# Recognizing an acidic surface on glycine cleavage system H protein

The site considered here, on glycine cleavage system H protein, poses a problem of mixed chemistry. Exposed valines and a phenylalanine lie along its strands, with acidic side chains close beside them. Nonpolar groups gain from being covered, whereas carboxylates give up their water at a cost, and a partner has to accommodate both within a small area.

The target sequence is: MPNIRYTKDHEYIRPDPDGAVVGITDFAQSQLGDVVFVELPVIGAVLARGAEAAVVESVKAASGVNAPASGEVIEVNSALEEKPGLVNEDPNGSGWFFKLTLADPSELDALMDEEAYEAFIKTIA

The starting design is a helical minibinder of 70 residues: SLARRVYREAQRPARKVLRALRDLGQFDADGVDVTEGILYRFLRRRISRPDEAQRIVDEVMAEVRAEQAR

This is the structural model for those sequences.
């Protein structure tokens, strides 16, 4: 069962057997508007927690996607290079950005769970 | 050189952004400005000199637009 976690910068991280999948939340994509370009990390890159791993460009804004936890990039969603609008259409599914190994799985304990994240975005909406 | 490599690497991003804007129905002058901005930021992550990054933006955009006009 995925134990999805969230950052205050609106990244999500969803553990799976091989590592963890990172993307941006539905709230984040709605704030960005139409995504037209994504720059993904290089497979094999070793990321420190909080390091900028990807870049998202929309018609009206640009944002970094920071690594929610430390680890090595083992997979990227290359479909975003051809269809960046998947980030808007299905942010939690086909709009995922990259997968990393978890160098320190305990880092996820400090992140918000779904209930905490929903409460958080209500305070800023 | 680094600039020549980065110039070649910038071609595909420029085309991808223009394709995405076309799919959204935004292939006017504003869409060109959006593409140039994105390309500039892409280049500045690789090139420290702003004037060199901007020159490459101008060259890439001119080539891509000429190809699309054919």
């Amino acid at each position: 069962m995925p134990n999805i976690r969230y950052t205050k910068d609106h990244e999500y991280i969803r553990p799976d057997p091989d590592g963890a999948v990172v993307g941006i939340t539905d709230f984040a994509q709605s704030q960005l508007g139409d995504v037209v370009f994504v720059e993904l990390p290089v497979i094999g890159a070793v990321l420190a927690r909080g390091a900028e791993a990807a870049v998202v460009e929309s018609v009206k804004a640009a944002s970094g996607v920071n690594a929610p936890a430390s680890g090595e990039v083992i997979e990227v969603n290359s479909a975003l290079e051809e269809k960046p609008g998947l980030v808007n259409e299905d942010p939690n599914g086909s709009g995922w950005f990259f997968k990393l190994t978890l160098a320190d799985p305990s880092e996820l304990d400090a992140l918000m769970d779904e209930e905490a994240y929903e409460a958080f975005i209500k305070t800023i909406a | 050189s680094l600039a020549r490599r980065v110039y070649r690497e910038a071609q595909r991003p420029a085309r991808k952004v223009l394709r995405a804007l076309r799919d959204l129905g935004q292939f006017d002058a504003d869409g060109v400005d959006v593409t140039e901005g994105i390309l500039y930021r892409f280049l500045r992550r690789r090139i420290s000199r702003p004037d060199e990054a901007q020159r490459i933006v101008d060259e890439v955009m001119a080539e891509v637009r000429a190809e699309q006009a054919r």

All structures and effects on binding described here come from computational prediction, not from measurement.

In the starting complex, the binder's first helix lays P13 and V17 against target F37, A20 and L21 against target V36, and L24 against target D34, while K16 pairs with target E82. From the second helix, I38 and F42 also meet target F37, R41 pairs with target E57, and R45 and R46 pair with target E39. Each design alters the binder and is compared with the template, meaning the best design up to that point.

## 1. R to F at position 45

Changing R to F at position 45 is predicted to be very harmful, and the template stands. The arginine, on the second helix, forms a salt bridge with target E39 and rests against target V55. With phenylalanine, no reliable binding arrangement emerges. An aromatic ring could cover a valine, but it probably leaves the nearby carboxylates without a partner.

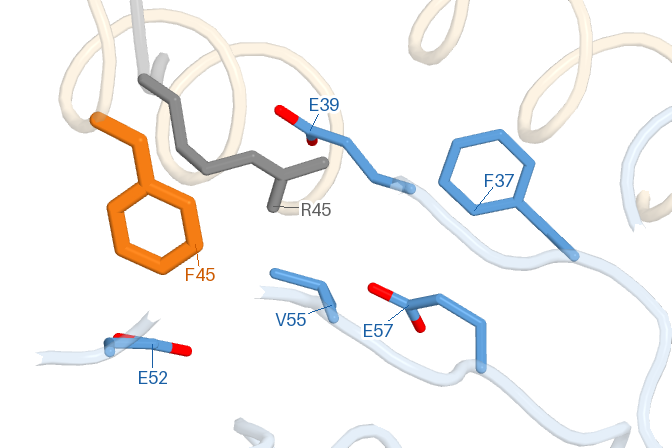
R to F at position 45 near target F37, E39, E52, V55 and E57, with the old side chain gray, the new one orange and target residues blue. These views use one predicted model apiece and draw its polar contacts as dashes; the text goes by what most predictions agree on, which may be fewer bonds.

## 2. I to Y at position 38

The change of I to Y at position 38 is also predicted to be very harmful and is dropped. Binder I38 reaches from the second helix to target F37 and E57, whereas the tyrosine variant cannot be placed with confidence. The space may suit a compact aliphatic group better than a long ring with a polar tip.

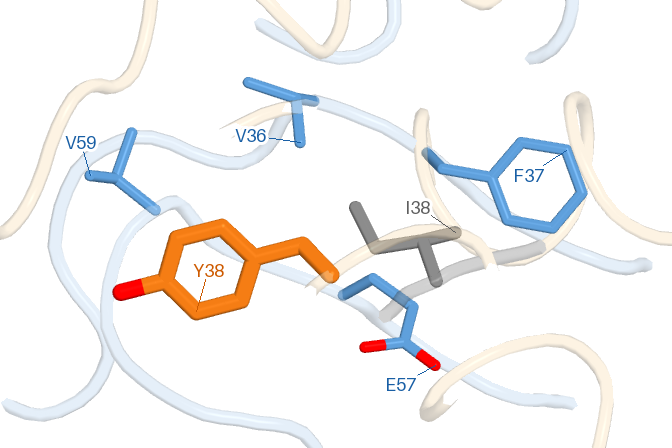
I to Y at position 38, laid onto the template's pose, with target V36, F37, E57 and V59.

## 3. L to M at position 21

A strongly harmful effect is predicted for L to M at position 21, so leucine stays. This first-helix residue lies against target V36, and with methionine the binder's placement becomes uncertain. Both side chains are nonpolar, which suggests that shape matters here: methionine is longer, unbranched and more flexible.

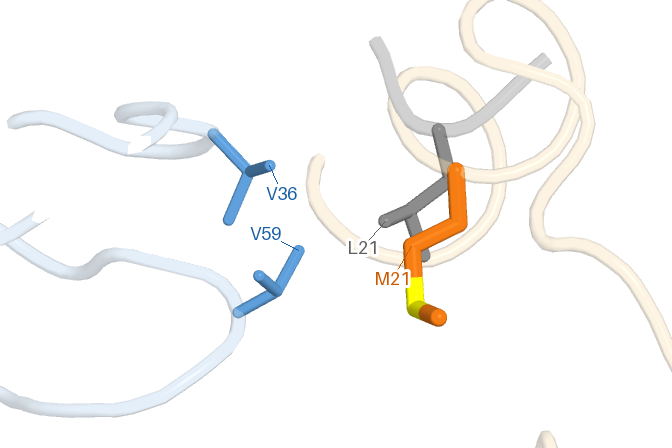
L to M at position 21, with target V36 and V59.

## 4. L to I at position 21

Changing L to I at position 21 is likewise predicted to be very harmful and is not kept. The template's contact with target V36 gives way to a complex with no dependable geometry. Isoleucine matches leucine in size but branches closer to the backbone. Together with the methionine result, this points to a need for leucine's particular shape, whether against the target or within the binder.

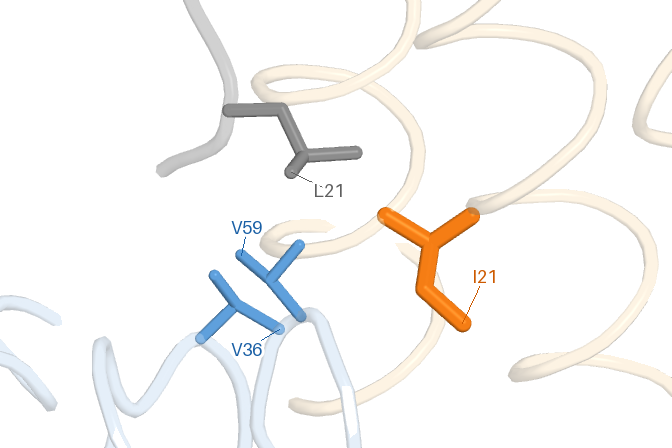
L to I at position 21, overlaid on the template's pose, with target V36 and V59.

## 5. K to R at position 16

The change of K to R at position 16 is predicted to be helpful, and this design becomes the template. Arginine keeps the salt bridge that lysine makes from the first helix to target E82, and it also leans against target E81. Its longer reach and broad guanidinium group plausibly let it cover more of this acidic helix.

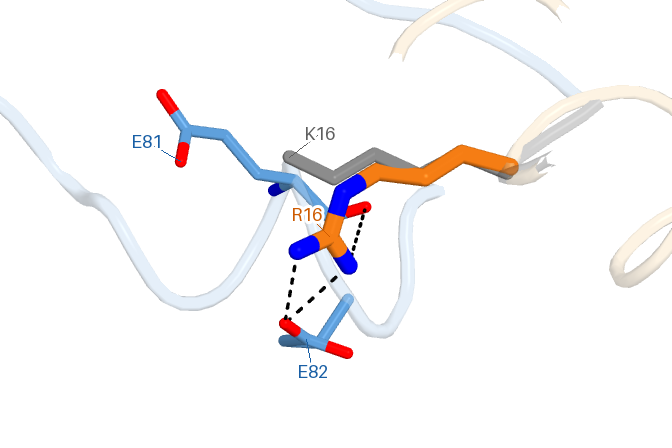
K to R at position 16, with target E81 and E82.

## 6. R to K at position 46

Changing R to K at position 46 is predicted to be harmful, so arginine remains. Either residue forms a salt bridge from the second helix to target E39, and the contacts alone do not explain the difference. Guanidinium may offer the carboxylate better hydrogen-bonding geometry than an ammonium group does.

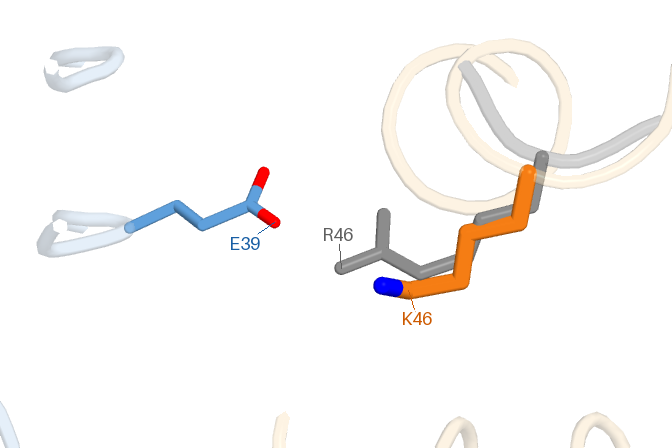
R to K at position 46, with target E39.

## 7. V to M at position 17

For V to M at position 17, the predicted effect is harmful, and the template is unchanged. Both side chains lie against target F37 from the first helix, so no lost contact accounts for the result. One possibility is that the short, rigid valine fits beside the ring at less cost in conformational freedom.

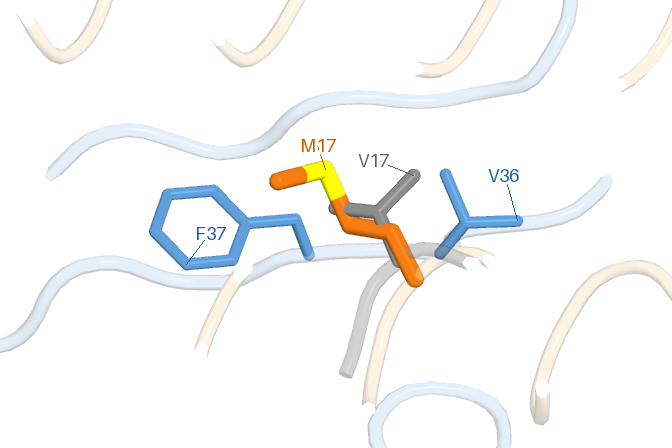
V to M at position 17, with target V36 and F37.

## 8. P to V at position 13

Changing P to V at position 13 is predicted to be helpful and is carried forward. Valine meets target F37 just as proline does, but binder R16, about a turn along the first helix, rearranges. It gives up its salt bridge with target E82, settles against target F37 and donates a hydrogen bond to the backbone of target V38. Proline lacks an amide hydrogen and can distort a helix, so its removal may let this segment sit more favorably.

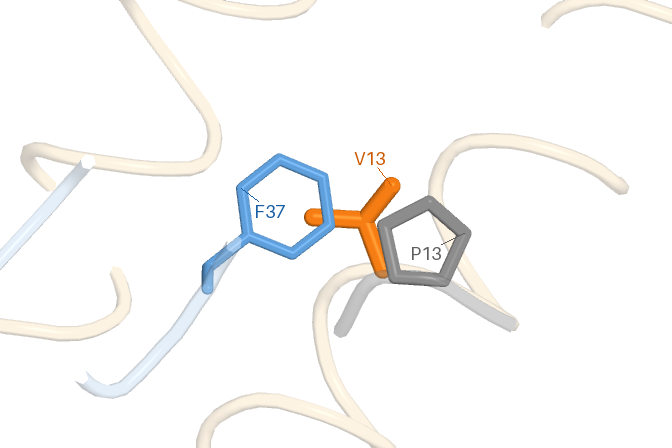
P to V at position 13, with target F37.

## 9. R to E at position 46

The change of R to E at position 46 is predicted to be harmful and is set aside. The salt bridge to target E39 disappears, and the new glutamate finds no lasting partner. Binder R45 also leaves target V55 and picks up a salt bridge with target E52. Charge repulsion is a likely contributor, although the lysine result suggests that positive charge alone is not enough at position 46.

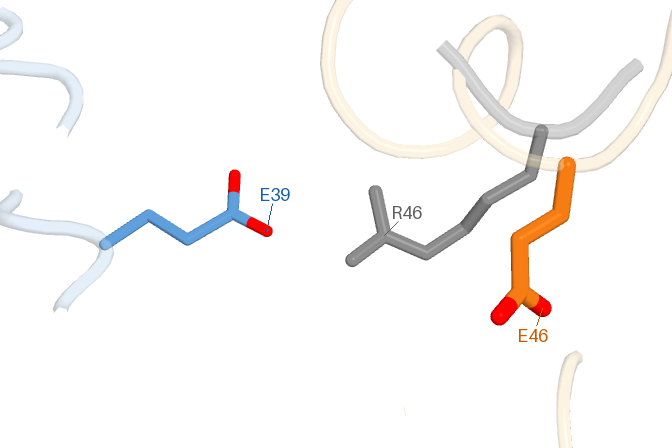
R to E at position 46, with target E39.

## 10. R to L at position 16

Changing R to L at position 16 is predicted to be harmless but brings no clear gain, so the template keeps arginine. R16 lies against target F37 and E81 and hydrogen-bonds to the backbone of target V38 and E81. Leucine only grazes target V36, E81 and E82, while binder R12 gains a salt bridge with target E81. That new pairing may offset the loss, and arginine's contacts appear dispensable in this template.

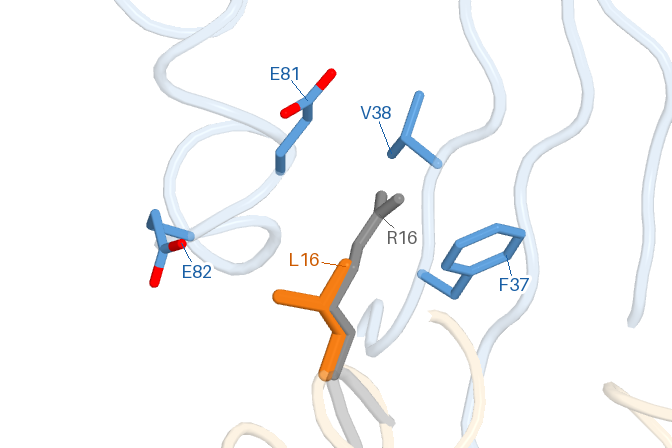
R to L at position 16, with target F37, V38, E81 and E82.

## 11. R to L at position 16 and R to I at position 45

Together, R to L at position 16 and R to I at position 45 are predicted to be very harmful, and neither is kept. They remove the groups that bond to the target's backbone and pair with target E39, and no trustworthy complex results. Because the first change is tolerated alone on the same template, suspicion falls on position 45, where phenylalanine also fares badly. An effect of the combination cannot be excluded.

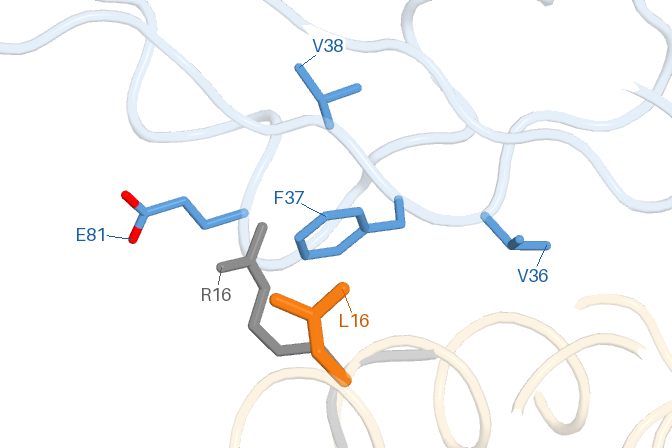
R to L at position 16, laid onto the template's pose, with target V36, F37, V38 and E81.

## 12. S to D at position 48

The change of S to D at position 48 is predicted to be harmless, with no advantage that would displace the template. Neither residue makes lasting contact with the target from this binder loop. The added negative charge presumably lies too far from the acidic surface to matter.

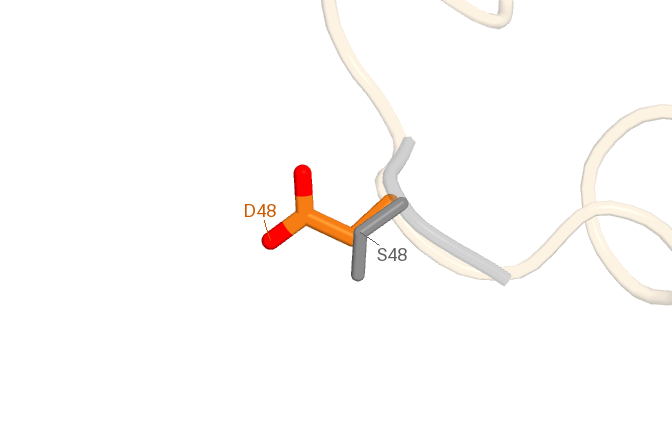
S to D at position 48, with no target residue near enough to be drawn.

## 13. F to R at position 42

A harmful effect is predicted for F to R at position 42, and phenylalanine is retained. Arginine still touches target F37 and E39, and adds a salt bridge with the latter. Its neighbors on the second helix shift, however: I38 loses target F37, R45 loses target V55, and R46 loses its salt bridge with target E39. New contacts, from binder V17 to target V36 and from binder R45 to target E52, apparently do not compensate. The ring may organize the local packing, whereas another arginine competes for a carboxylate that already has partners.

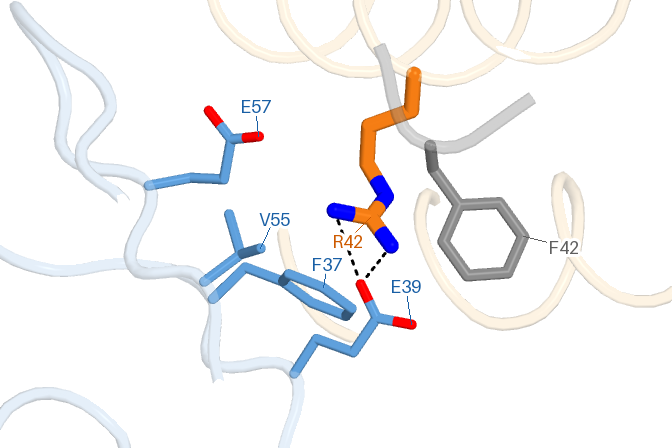
F to R at position 42, with target F37, E39, V55 and E57.

## 14. Y to L at position 7 and L to V at position 43

Changing Y to L at position 7 along with L to V at position 43 is predicted to be helpful, and both enter the template. The positions lie on the first and second helices respectively, and neither engages the target steadily before or after. Interface contacts therefore do not explain the gain. The binder's own packing may improve, but neither change can be credited separately.

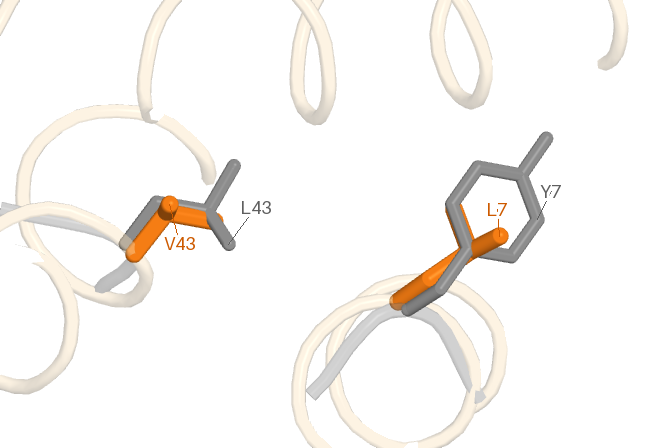
Y to L at position 7 and L to V at position 43, with no target residue near enough to be drawn.

## 15. R to H at position 19

The change of R to H at position 19 is predicted to be harmless, though no improvement, and is not adopted. In the template, R19 extends from the first helix into a salt bridge with target E82, which histidine merely brushes. The pairing seems to contribute little, as is common for salt bridges that compete with water.

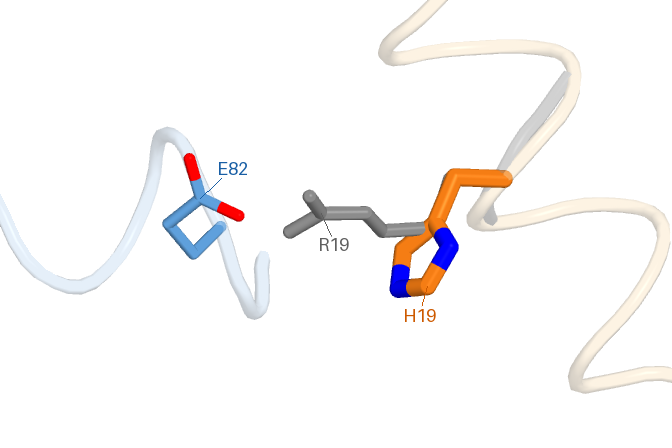
R to H at position 19, with target E82.

## 16. R to K at position 45

Changing R to K at position 45 is predicted to be harmless, leaving the design about level with the template, which stands. Lysine exchanges arginine's contacts with target E39 and V55 for a salt bridge with target E52. Set beside the phenylalanine and isoleucine designs, this suggests that the position needs a flexible cation more than it needs a particular partner.

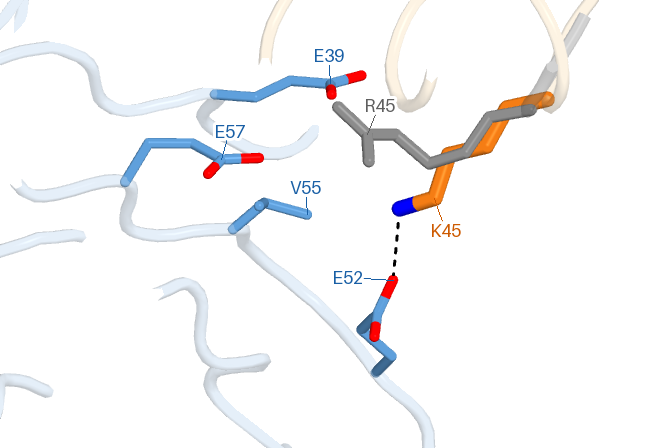
R to K at position 45, with target E39, E52, V55 and E57.

## 17. A to W at position 20

The change of A to W at position 20 is predicted to be harmful, so alanine stays. Tryptophan keeps the first helix in touch with target V36, reaches target K83, P84 and G85, and hydrogen-bonds to the backbone of target V35. Meanwhile, binder R16 loses its hydrogen bonds to the backbone of target V38 and E81, and binder L21 loses target V36. The bulky indole probably gains its own contacts by displacing its neighbors.

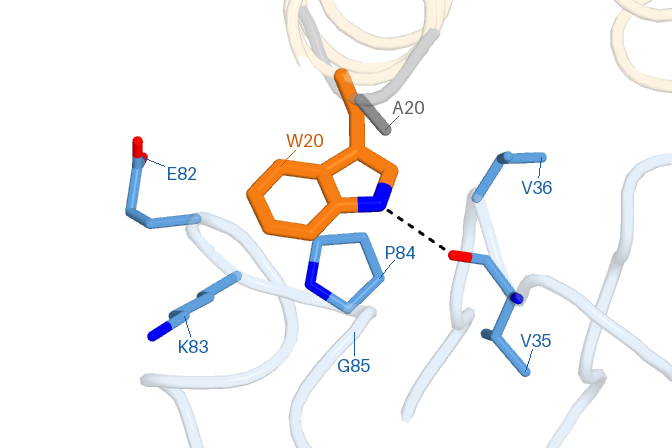
A to W at position 20, with target V35, V36, E82, K83, P84 and G85.

## The resulting binder

The best design overall is design 14, which is predicted to be a large improvement on the start. It carries Y to L at position 7, P to V at position 13, K to R at position 16 and L to V at position 43, and its interface is modelled with confidence.

Its sequence is: SLARRVLREAQRVARRVLRALRDLGQFDADGVDVTEGILYRFVRRRISRPDEAQRIVDEVMAEVRAEQAR

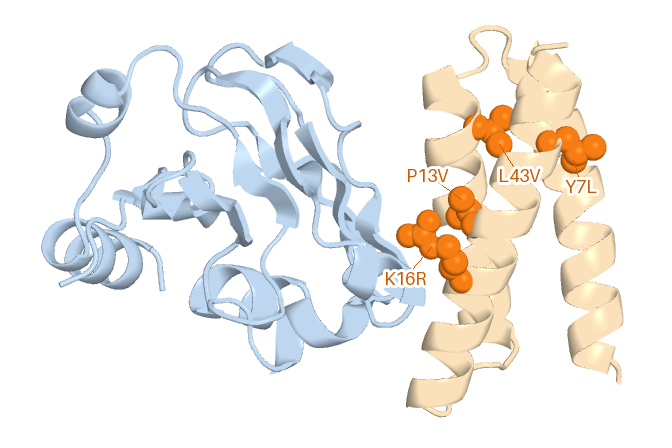
The whole final complex, with the target pale blue, the binder pale orange and the side chains that differ from the start as orange spheres.

## What this target wants from a binder

The predictions favor a closely fitted nonpolar cover for target V36 and F37. Binder V13, V17, I38 and F42 gather around the phenylalanine, while A20 and L21 meet the valine. Among the residues tried, valine is preferred at 13 and 17, alanine at 20, leucine at 21, isoleucine at 38 and phenylalanine at 42. Binder L24 and V34 extend the cover to target D34 and V59, although their importance is untested.

Around this patch, the predictions favor cations facing the glutamates beside the second helix. Binder position 45 accepts arginine or lysine, position 46 prefers arginine, and R41, which is never varied, pairs with target E57. The edge near target E81 and E82 is more forgiving: arginine improves on lysine at binder position 16, yet later templates tolerate leucine there or histidine at 19.

The predictions argue against proline at 13, bulkier side chains at 17, 20 or 38, and even conservative replacements at 21. They also disfavor a nonpolar residue at 45, an acid at 46, and trading the ring at 42 for another charge. An added contact is best judged by what it costs the residues around it.